# Side-chain swaps in a nanobody against an importin subunit alpha-like protein

The target was an importin subunit alpha-like protein from Oleeae.

Target sequence: MLYLGGRFLVHEGCIKPLCDLLVSPNKVEIIKCCLAGVENILEVGEAEKNQDIAEDVNVFAQMIGDAGGLQKIKNLQTHDDGNILEKAVKMLETYWQEEDDEQQLSTI

Starting nanobody, numbered sequentially like the target: QVQLQESGGGLVQPGGSLRLSCAASGDVSSILAIGWYRQSPGKQRELVATITSRGFSAHVYSVKGRFTISRENAKNAWYLQMNSLKPEDTGVYYCHALGRDSSSSWGQGTQVTVSS

The two are predicted to dock like this:
């Protein structure tokens, strides 16, 4: 099987397209494939952070957040497929930090 | 090995409110996420809301804006605030812990009944 590494996916501009497909109406298989692609990208960003190649942050996690991917992964926490739900939870816990201090007021 | 105990269920009128509590003991540091599930008679247990150990929360559409999952800082306790309750919210509510090793732990459930 041809390996499509995380760096290749970023170079080809795949962050936004992959994130756009992480929505509940899509077939489970599509969501699983796109989560795998996003995870490959996140793994490269984490490796570069740990090697001090990038700053103290996973730059690709920031790019995925900027593309709307973080919010879509958050929404997958309630997906009917348990494997998607668990993957979403684990990705959120591995690659993003939720802020403890809330500066903005919650609204309905 | 995580043990979960739910409390706070009861009988309430439509439009009323309840707050469910889930207390965890045992290996609580292994908890990756807490979920609230509910089971109506004759139906499968269904997810209502989740919150991760870092605070990422989500709610299913049918309860969004009415229910809020939360965690009390560093106290091994989680809550489900249930407002604007409807008869269709009736069921047994279970607390669920997803462990970092993919383990699954369930509480015994607390009955919520919404009826005139």
């Amino acid at each position: 099987m041809l390996y499509l590494g995380g760096r290749f996916l970023v170079h080809e501009g795949c962050i936004k397209p992959l994130c756009d497909l992480l929505v509940s109406p899509n077939k489970v298989e599509i969501i699983k494939c796109c989560l795998a692609g996003v995870e490959n990208i996140l793994e490269v960003g984490e490796a570069e952070k740990n090697q001090d190649i990038a700053e103290d942050v996973n730059v690709f996690a920031q790019m995925i957040g900027d593309a709307g991917g973080l919010q879509k992964i958050k929404n997958l926490q309630t997906h009917d497929d348990g494997n998607i739900l668990e993957k979403a939870v684990k990705m959120l816990e591995t690659y993003w930090q939720e802020e403890d201090d809330e500066q903005q007021l919650s609204t309905i | 090995q995580v043990q979960l105990q739910e409390s706070g269920g009861g009988l309430v009128q439509p439009g009323g409110s309840l707050r469910l509590s889930c207390a965890a003991s045992g290996d609580v540091s292994s908890i990756l996420a807490i979920g609230w599930y509910r089971q109506s008679p004759g139906k499968q247990r269904e997810l209502v809301a989740t919150i991760t150990s870092r605070g990422f929360s989500a709610h299913v559409y049918s309860v969004k804006g009415r229910f809020t999952i939360s965690r009390e800082n560093a106290k091994n306790a989680w809550y489900l605030q249930m407002n604007s309750l409807k008869p269709e919210d009736t069921g047994v509510y279970y607390c669920h812990a997803l462990g970092r090793d993919s383990s699954s732990s369930w509480g015994q459930g607390t009955q919520v009944t919404v009826s005139s």

Every structure and outcome here came from a model's prediction of the interface, and nothing was measured.

## Histidine in place of Thr52

Let's begin in the nanobody's CDR2, where Thr52 rested against the target's Val89 and Glu93 and hydrogen-bonded to the latter. With histidine there, the candidate was a far poorer predicted binder. The ring reached the target's Leu92 and bonded to its backbone, but the nanobody's Arg54 lost its backbone bond to Glu93. The extra bulk probably displaced the loop.

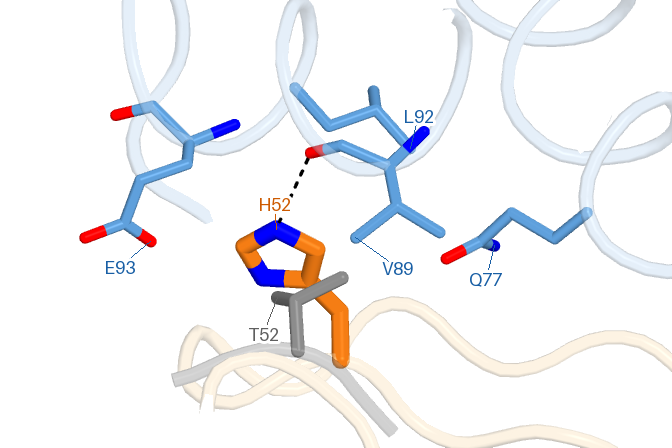
Histidine in place of Thr52 near Val89, Leu92 and Glu93, with the old side chain gray, the new one orange and target residues blue. Each close-up shows one of several predicted models, with close polar atoms joined by dashes; a bond that most other predictions lack is treated as absent in the text.

## Phenylalanine in place of Thr50

Nearby, Thr50 only grazed the target's Gln77. Phenylalanine here brought a large predicted loss. The model found no reliable placement for the nanobody, so perhaps that light contact concealed a tight space.

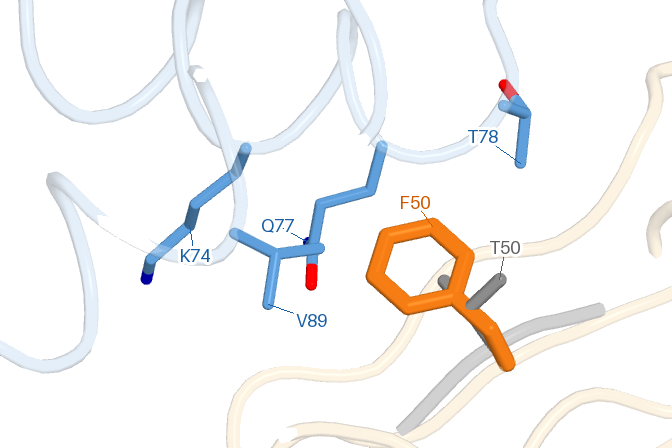
Phenylalanine in place of Thr50, overlaid on the earlier pose near target Gln77 and Thr78.

## Phenylalanine in place of Thr52, tyrosine in place of Ser57

This candidate replaced both Thr52, with its bond to the target's Glu93, and Ser57, which brushed Gln77. Predicted binding fell sharply. The docking became uncertain, and either ring could have been responsible.

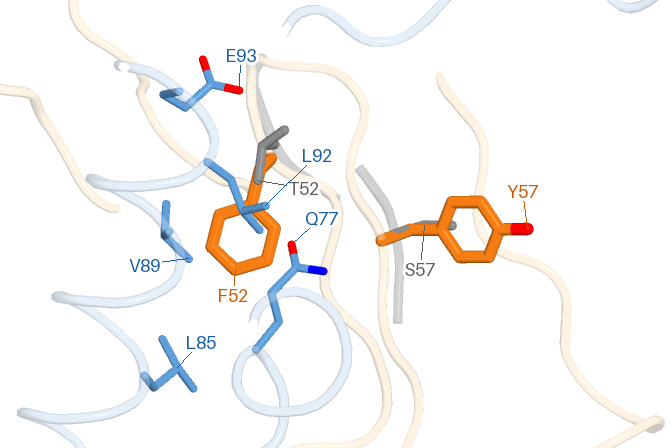
Phenylalanine 52 and tyrosine 57, overlaid on the earlier pose near target Gln77, Val89 and Glu93.

## Phenylalanine in place of Leu32

Over in CDR1, Leu32 lay against the target's Val89, Lys90 and Glu93. Swapping in phenylalanine made a much poorer predicted binder. No dependable pose emerged, possibly because a rigid ring fitted badly against this helix.

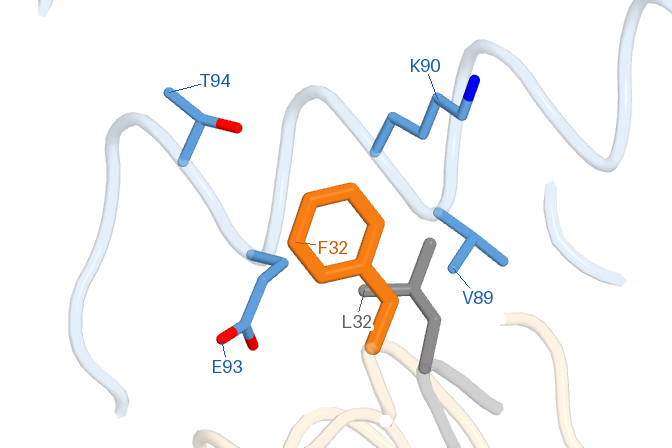
Phenylalanine in place of Leu32, beside target Val89, Lys90 and Glu93.

## Asparagine in place of Ala58

Back in CDR2, Ala58 touched the target's Gln77. Asparagine gave a predicted gain and became the running best. Its amide hydrogen-bonded to the target's Thr78 and Asn75 backbone, while the nanobody's Thr50 and Phe56 backbone gained bonds to Gln77. A compact polar group seemed to suit this polar patch, anchoring its neighbors too.

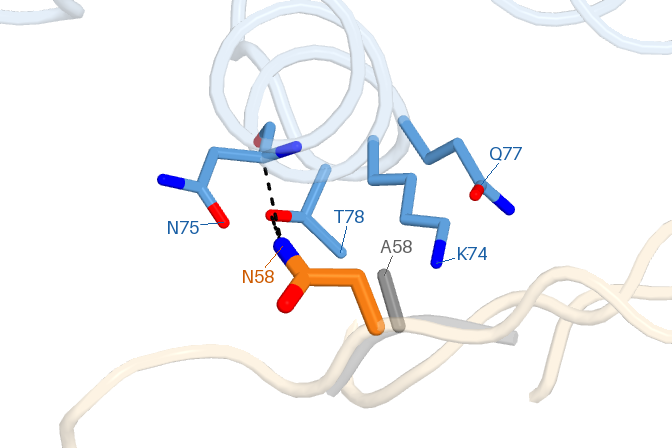
Asparagine in place of Ala58, beside target Asn75, Gln77 and Thr78.

## Phenylalanine in place of Leu98

In CDR3, Leu98 leaned on the target's Glu86 and Val89. The phenylalanine candidate was a poorer predicted binder than the running best. Its ring made no lasting contact with the target, which suggested that shape mattered more than hydrophobic area.

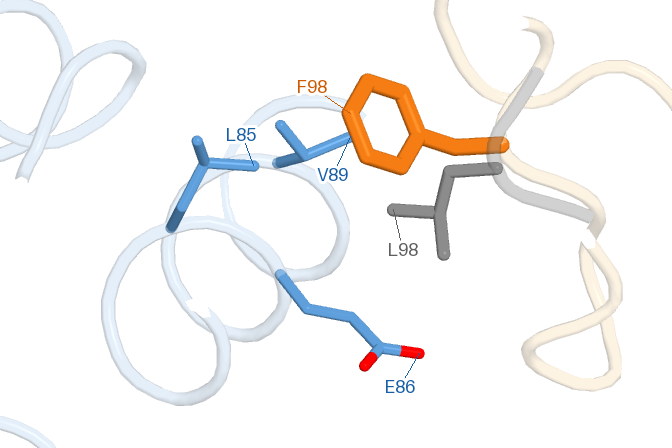
Phenylalanine in place of Leu98, near target Glu86 and Val89.

## Lysine in place of Arg54

The nanobody's Arg54 touched the target's Glu93 and hydrogen-bonded to the backbone there and at Trp96. Lysine made a better predicted binder, and it joined Asn58 in the running best. It kept those bonds and added contact with Glu98. Both residues are positive, so the slimmer tip may simply have fitted this acidic loop better.

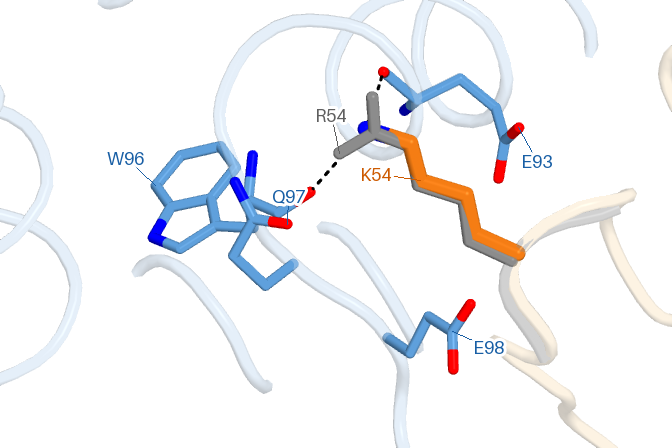
Lysine in place of Arg54, beside target Glu93, Trp96 and Glu98.

## Glutamine in place of Leu32

Now back to Leu32, which sat on the target's Val89, Lys90 and Glu93. Glutamine left predicted binding about the same, and leucine stayed. The new side chain missed Glu93 but still met Val89 and Lys90, so a flexible polar residue apparently served about as well.

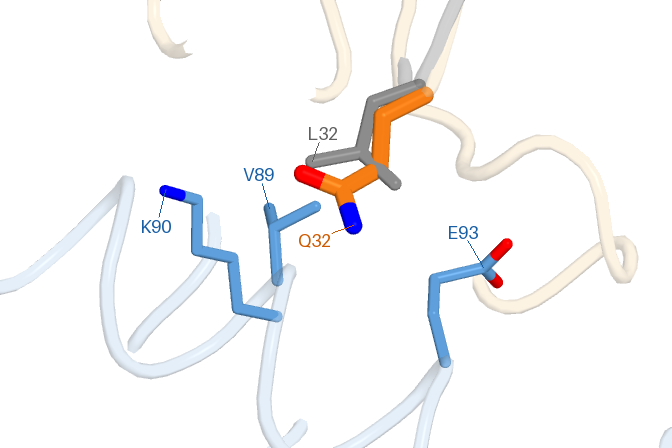
Glutamine in place of Leu32, near target Val89, Lys90 and Glu93.

## Tyrosine in place of Asn58

Asn58 was bonding to the target's Thr78 and Asn75 backbone. With tyrosine came a large predicted loss. The model could not settle on a pose. Tyrosine can hydrogen-bond too, but its hydroxyl probably lay too far out to replace the short amide.

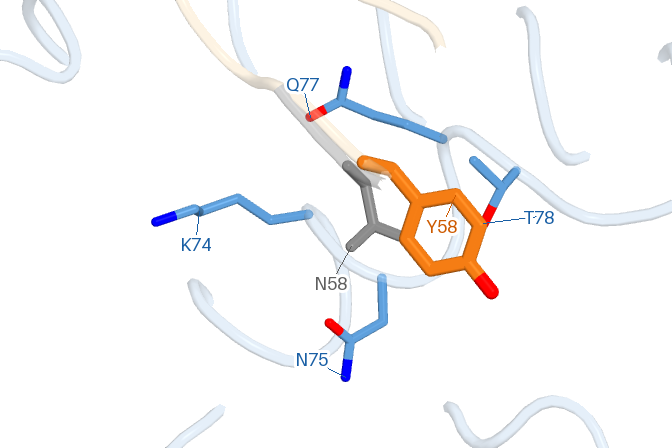
Tyrosine in place of Asn58, overlaid on the earlier pose near target Asn75 and Thr78.

## Arginine in place of Thr52, leucine in place of Phe56

Here Thr52, the partner of the target's Glu93, changed along with Phe56, which nestled among the target's Lys74, Leu92 and the loop from Trp96 to Glu99. The pair made a far poorer predicted binder. No trustworthy pose remained. Crowding at 52 and lost ring contact at 56 were both plausible causes.

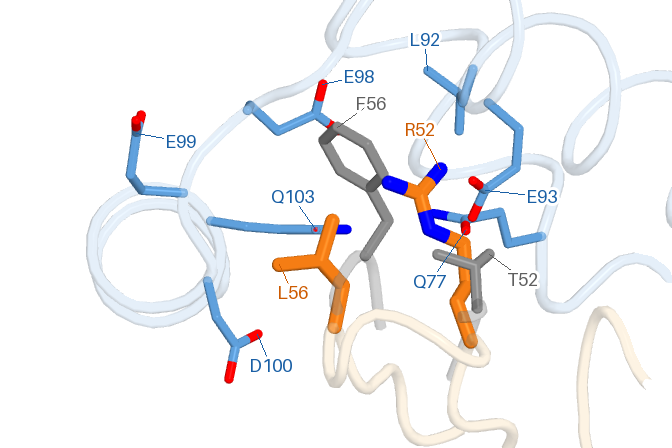
Arginine 52 and leucine 56, with target Gln77, Leu92, Glu93 and Glu98.

## Proline in place of Ser53, asparagine in place of Ser57

Ser53 hydrogen-bonded to the target's Glu93, and Ser57 skimmed Gln77. Together, the swaps produced a predicted gain, and both entered the running best. Pro53 traded the bond for packing against Glu93, and Asn57 bonded to Gln77 through its backbone, although the nanobody's Ser102 lost its bond to Lys90. Proline may have stiffened the loop, but neither swap was tested alone.

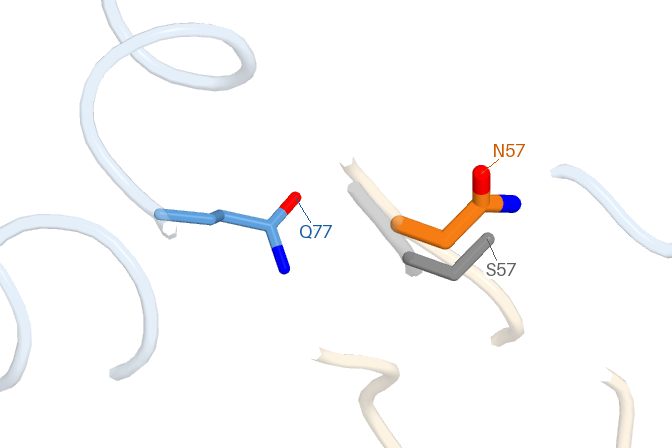
Asparagine in place of Ser57, beside target Gln77.

## Glutamine in place of Arg100

Arg100, in CDR3, made only glancing contact with the target's Lys90 and Glu93. Predicted binding was essentially unchanged with glutamine, which was not kept. It just brushed Lys90, so the charge at this fringe position probably contributed little.

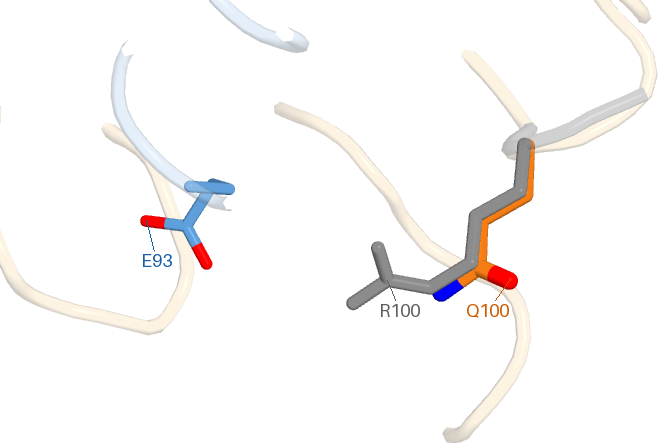
Glutamine in place of Arg100, with target Glu93.

## Isoleucine in place of Leu98

By now, Leu98 rested only on the target's Glu86. Isoleucine gave neither a clear predicted gain nor a loss, so leucine remained. The Glu86 contact survived, presumably because a similarly sized aliphatic residue could sit where the ring had not.

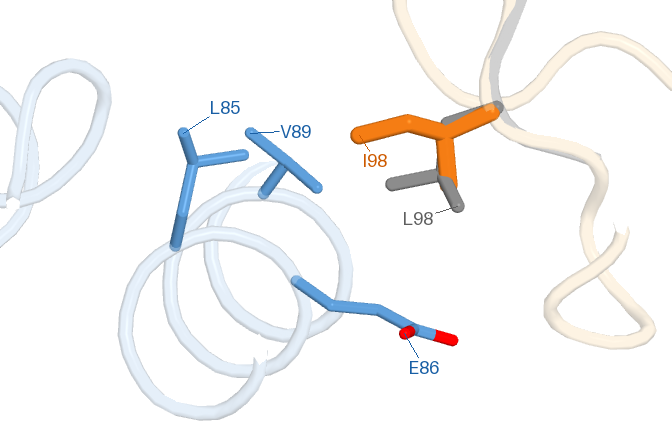
Isoleucine in place of Leu98, near target Glu86 and Val89.

## Glutamine in place of Phe56

Recall that Phe56 lay among the target's Lys74, Leu92 and the Trp96 loop, with its backbone bonded to Gln77. Glutamine alone caused a large predicted loss. It touched Leu92 and bonded to the Gln97 backbone, but the other contacts went, as did the bond from the nanobody's Thr50 to Gln77. A narrow polar chain apparently could not replace the ring's broad surface.

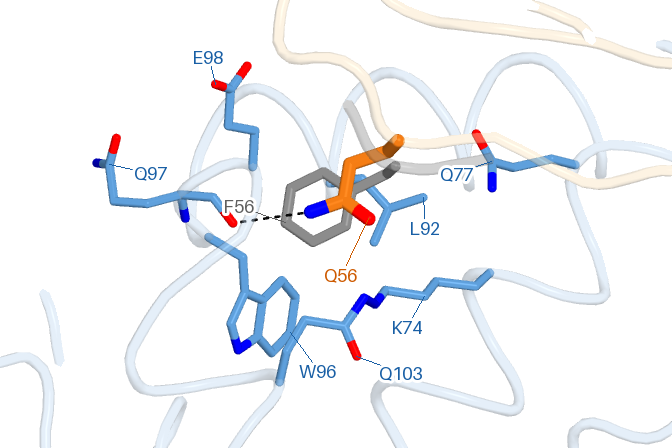
Glutamine in place of Phe56, with target Lys74, Leu92, Trp96 and Gln97.

## Tyrosine in place of Thr52

We return to Thr52, still against the target's Val89 and Glu93. The tyrosine candidate was a much poorer predicted binder. Its placement was unreliable, probably because the hydroxyl came attached to too much bulk.

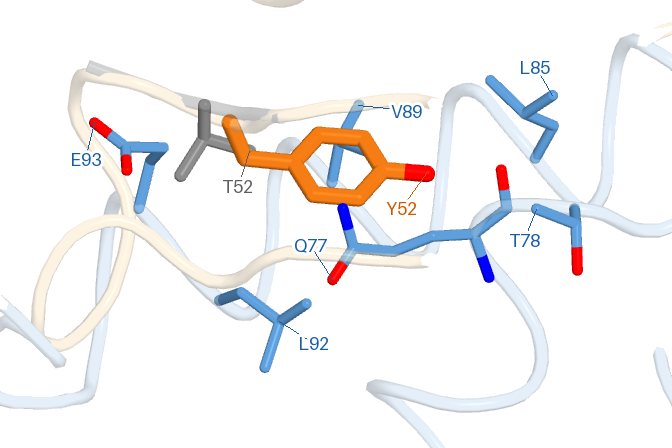
Tyrosine in place of Thr52, overlaid on the earlier pose near target Val89, Leu92 and Glu93.

## Glutamine in place of Thr52

What about a flexible amide in place of threonine's hydrogen bond to the target's Glu93? This, too, was a large predicted loss. No convincing pose appeared, suggesting that even without a ring, a longer side chain fitted poorly.

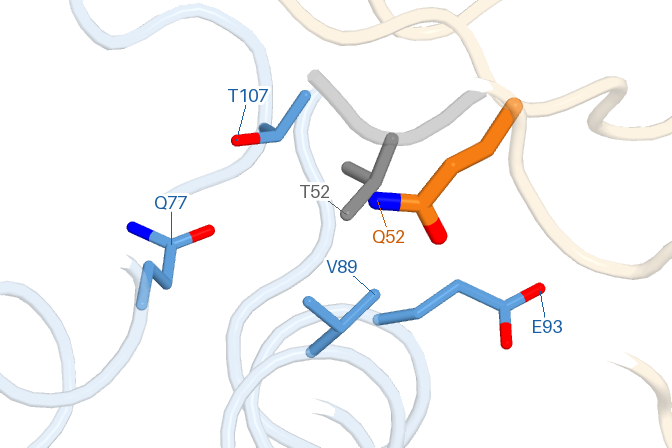
Glutamine in place of Thr52, with target Gln77, Val89 and Glu93.

## Serine in place of Thr52, proline in place of Ser102

This candidate removed the methyl group from Thr52, beside the target's Val89 and Glu93, and replaced Ser102, which hydrogen-bonded to Glu86. Predicted binding dropped steeply. Ser52 kept the Glu93 bond but lost Val89, and Pro102 made no stable contact. The nanobody's Thr50 and Phe56 also lost their bonds to Gln77. Either swap might have loosened the interface.

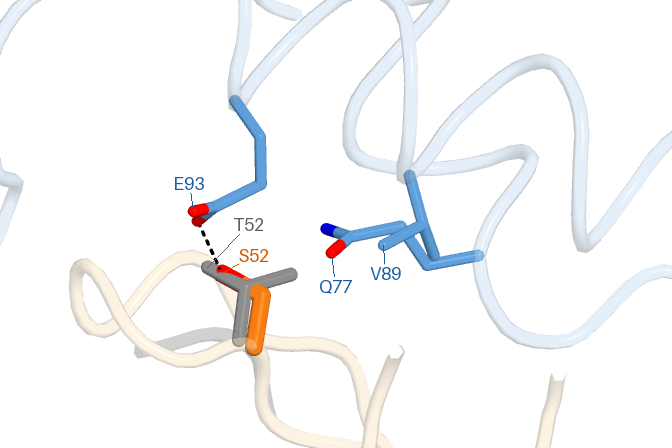
Serine in place of Thr52, near target Gln77, Val89 and Glu93.

## Glutamate in place of Leu32, arginine in place of Lys54

Leu32 covered the target's Val89, Lys90 and Glu93, while Lys54 by now reached along the acidic loop to Glu98 and Glu99. Swapping both gave a poorer predicted binder. Glu32 formed a salt bridge with Lys90 but left Glu93, Arg54 missed Glu98 and Glu99, and the Gln77 bonds from the nanobody's Thr50 and Phe56 disappeared. Undoing the earlier lysine gain might explain this, though glutamate's share was unknown.

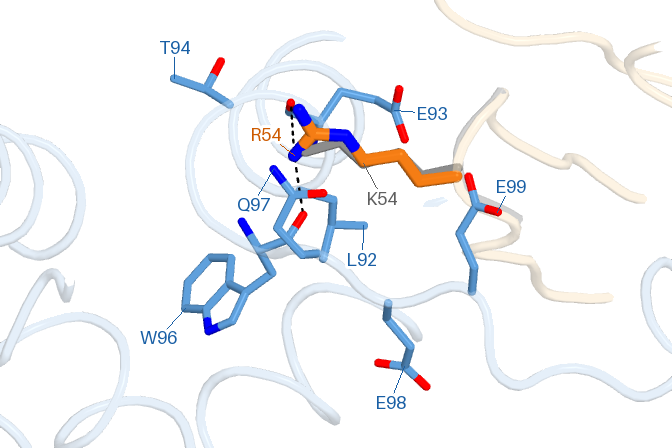
Arginine in place of Lys54, near target Glu93, Trp96, Glu98 and Glu99.

## The best design and what this target wanted

The best design carried Pro53, Lys54, Asn57 and Asn58, all in CDR2. It was a far better predicted binder than the start, with a confidently modelled interface.

Final sequence: QVQLQESGGGLVQPGGSLRLSCAASGDVSSILAIGWYRQSPGKQRELVATITPKGFNNHVYSVKGRFTISRENAKNAWYLQMNSLKPEDTGVYYCHALGRDSSSSWGQGTQVTVSS

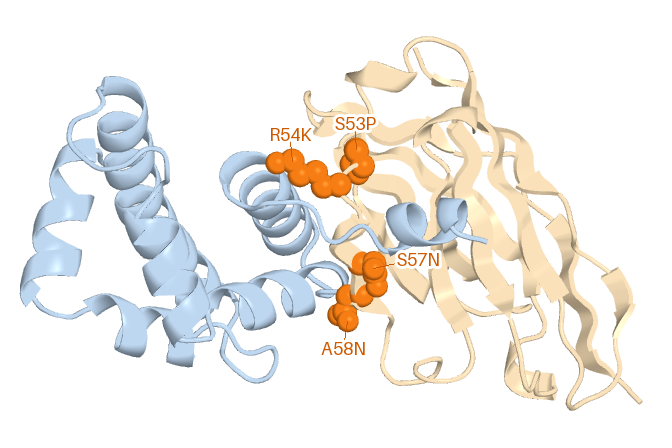
The final complex, with the target pale blue, the nanobody pale orange and the changed side chains as orange spheres.

So what did the predictions favor? CDR2 carried much of the interface. They favored threonine at 52, against the target's Val89 and Glu93, and phenylalanine at 56, against Leu92 and Trp96. Lysine suited 54, beside the acidic loop, and small polar residues at 50 and 58 bonded to the patch around Gln77 and Thr78. Pro53 and Asn57 were favored as a pair.

Elsewhere there was more latitude: leucine or glutamine at 32, leucine or isoleucine at 98, and arginine or glutamine at 100. The nanobody's Ser102 bonded to the target's Glu86, and its framework added Leu47 and Val60 against Thr78, plus a salt bridge from Arg71 to Glu98.

The predictions argued against giving up the ring at 56, enlarging 52, or adding rings at 32, 50, 58 or 98. They favored modest swaps that extended the contacts of CDR2 while preserving those it already made.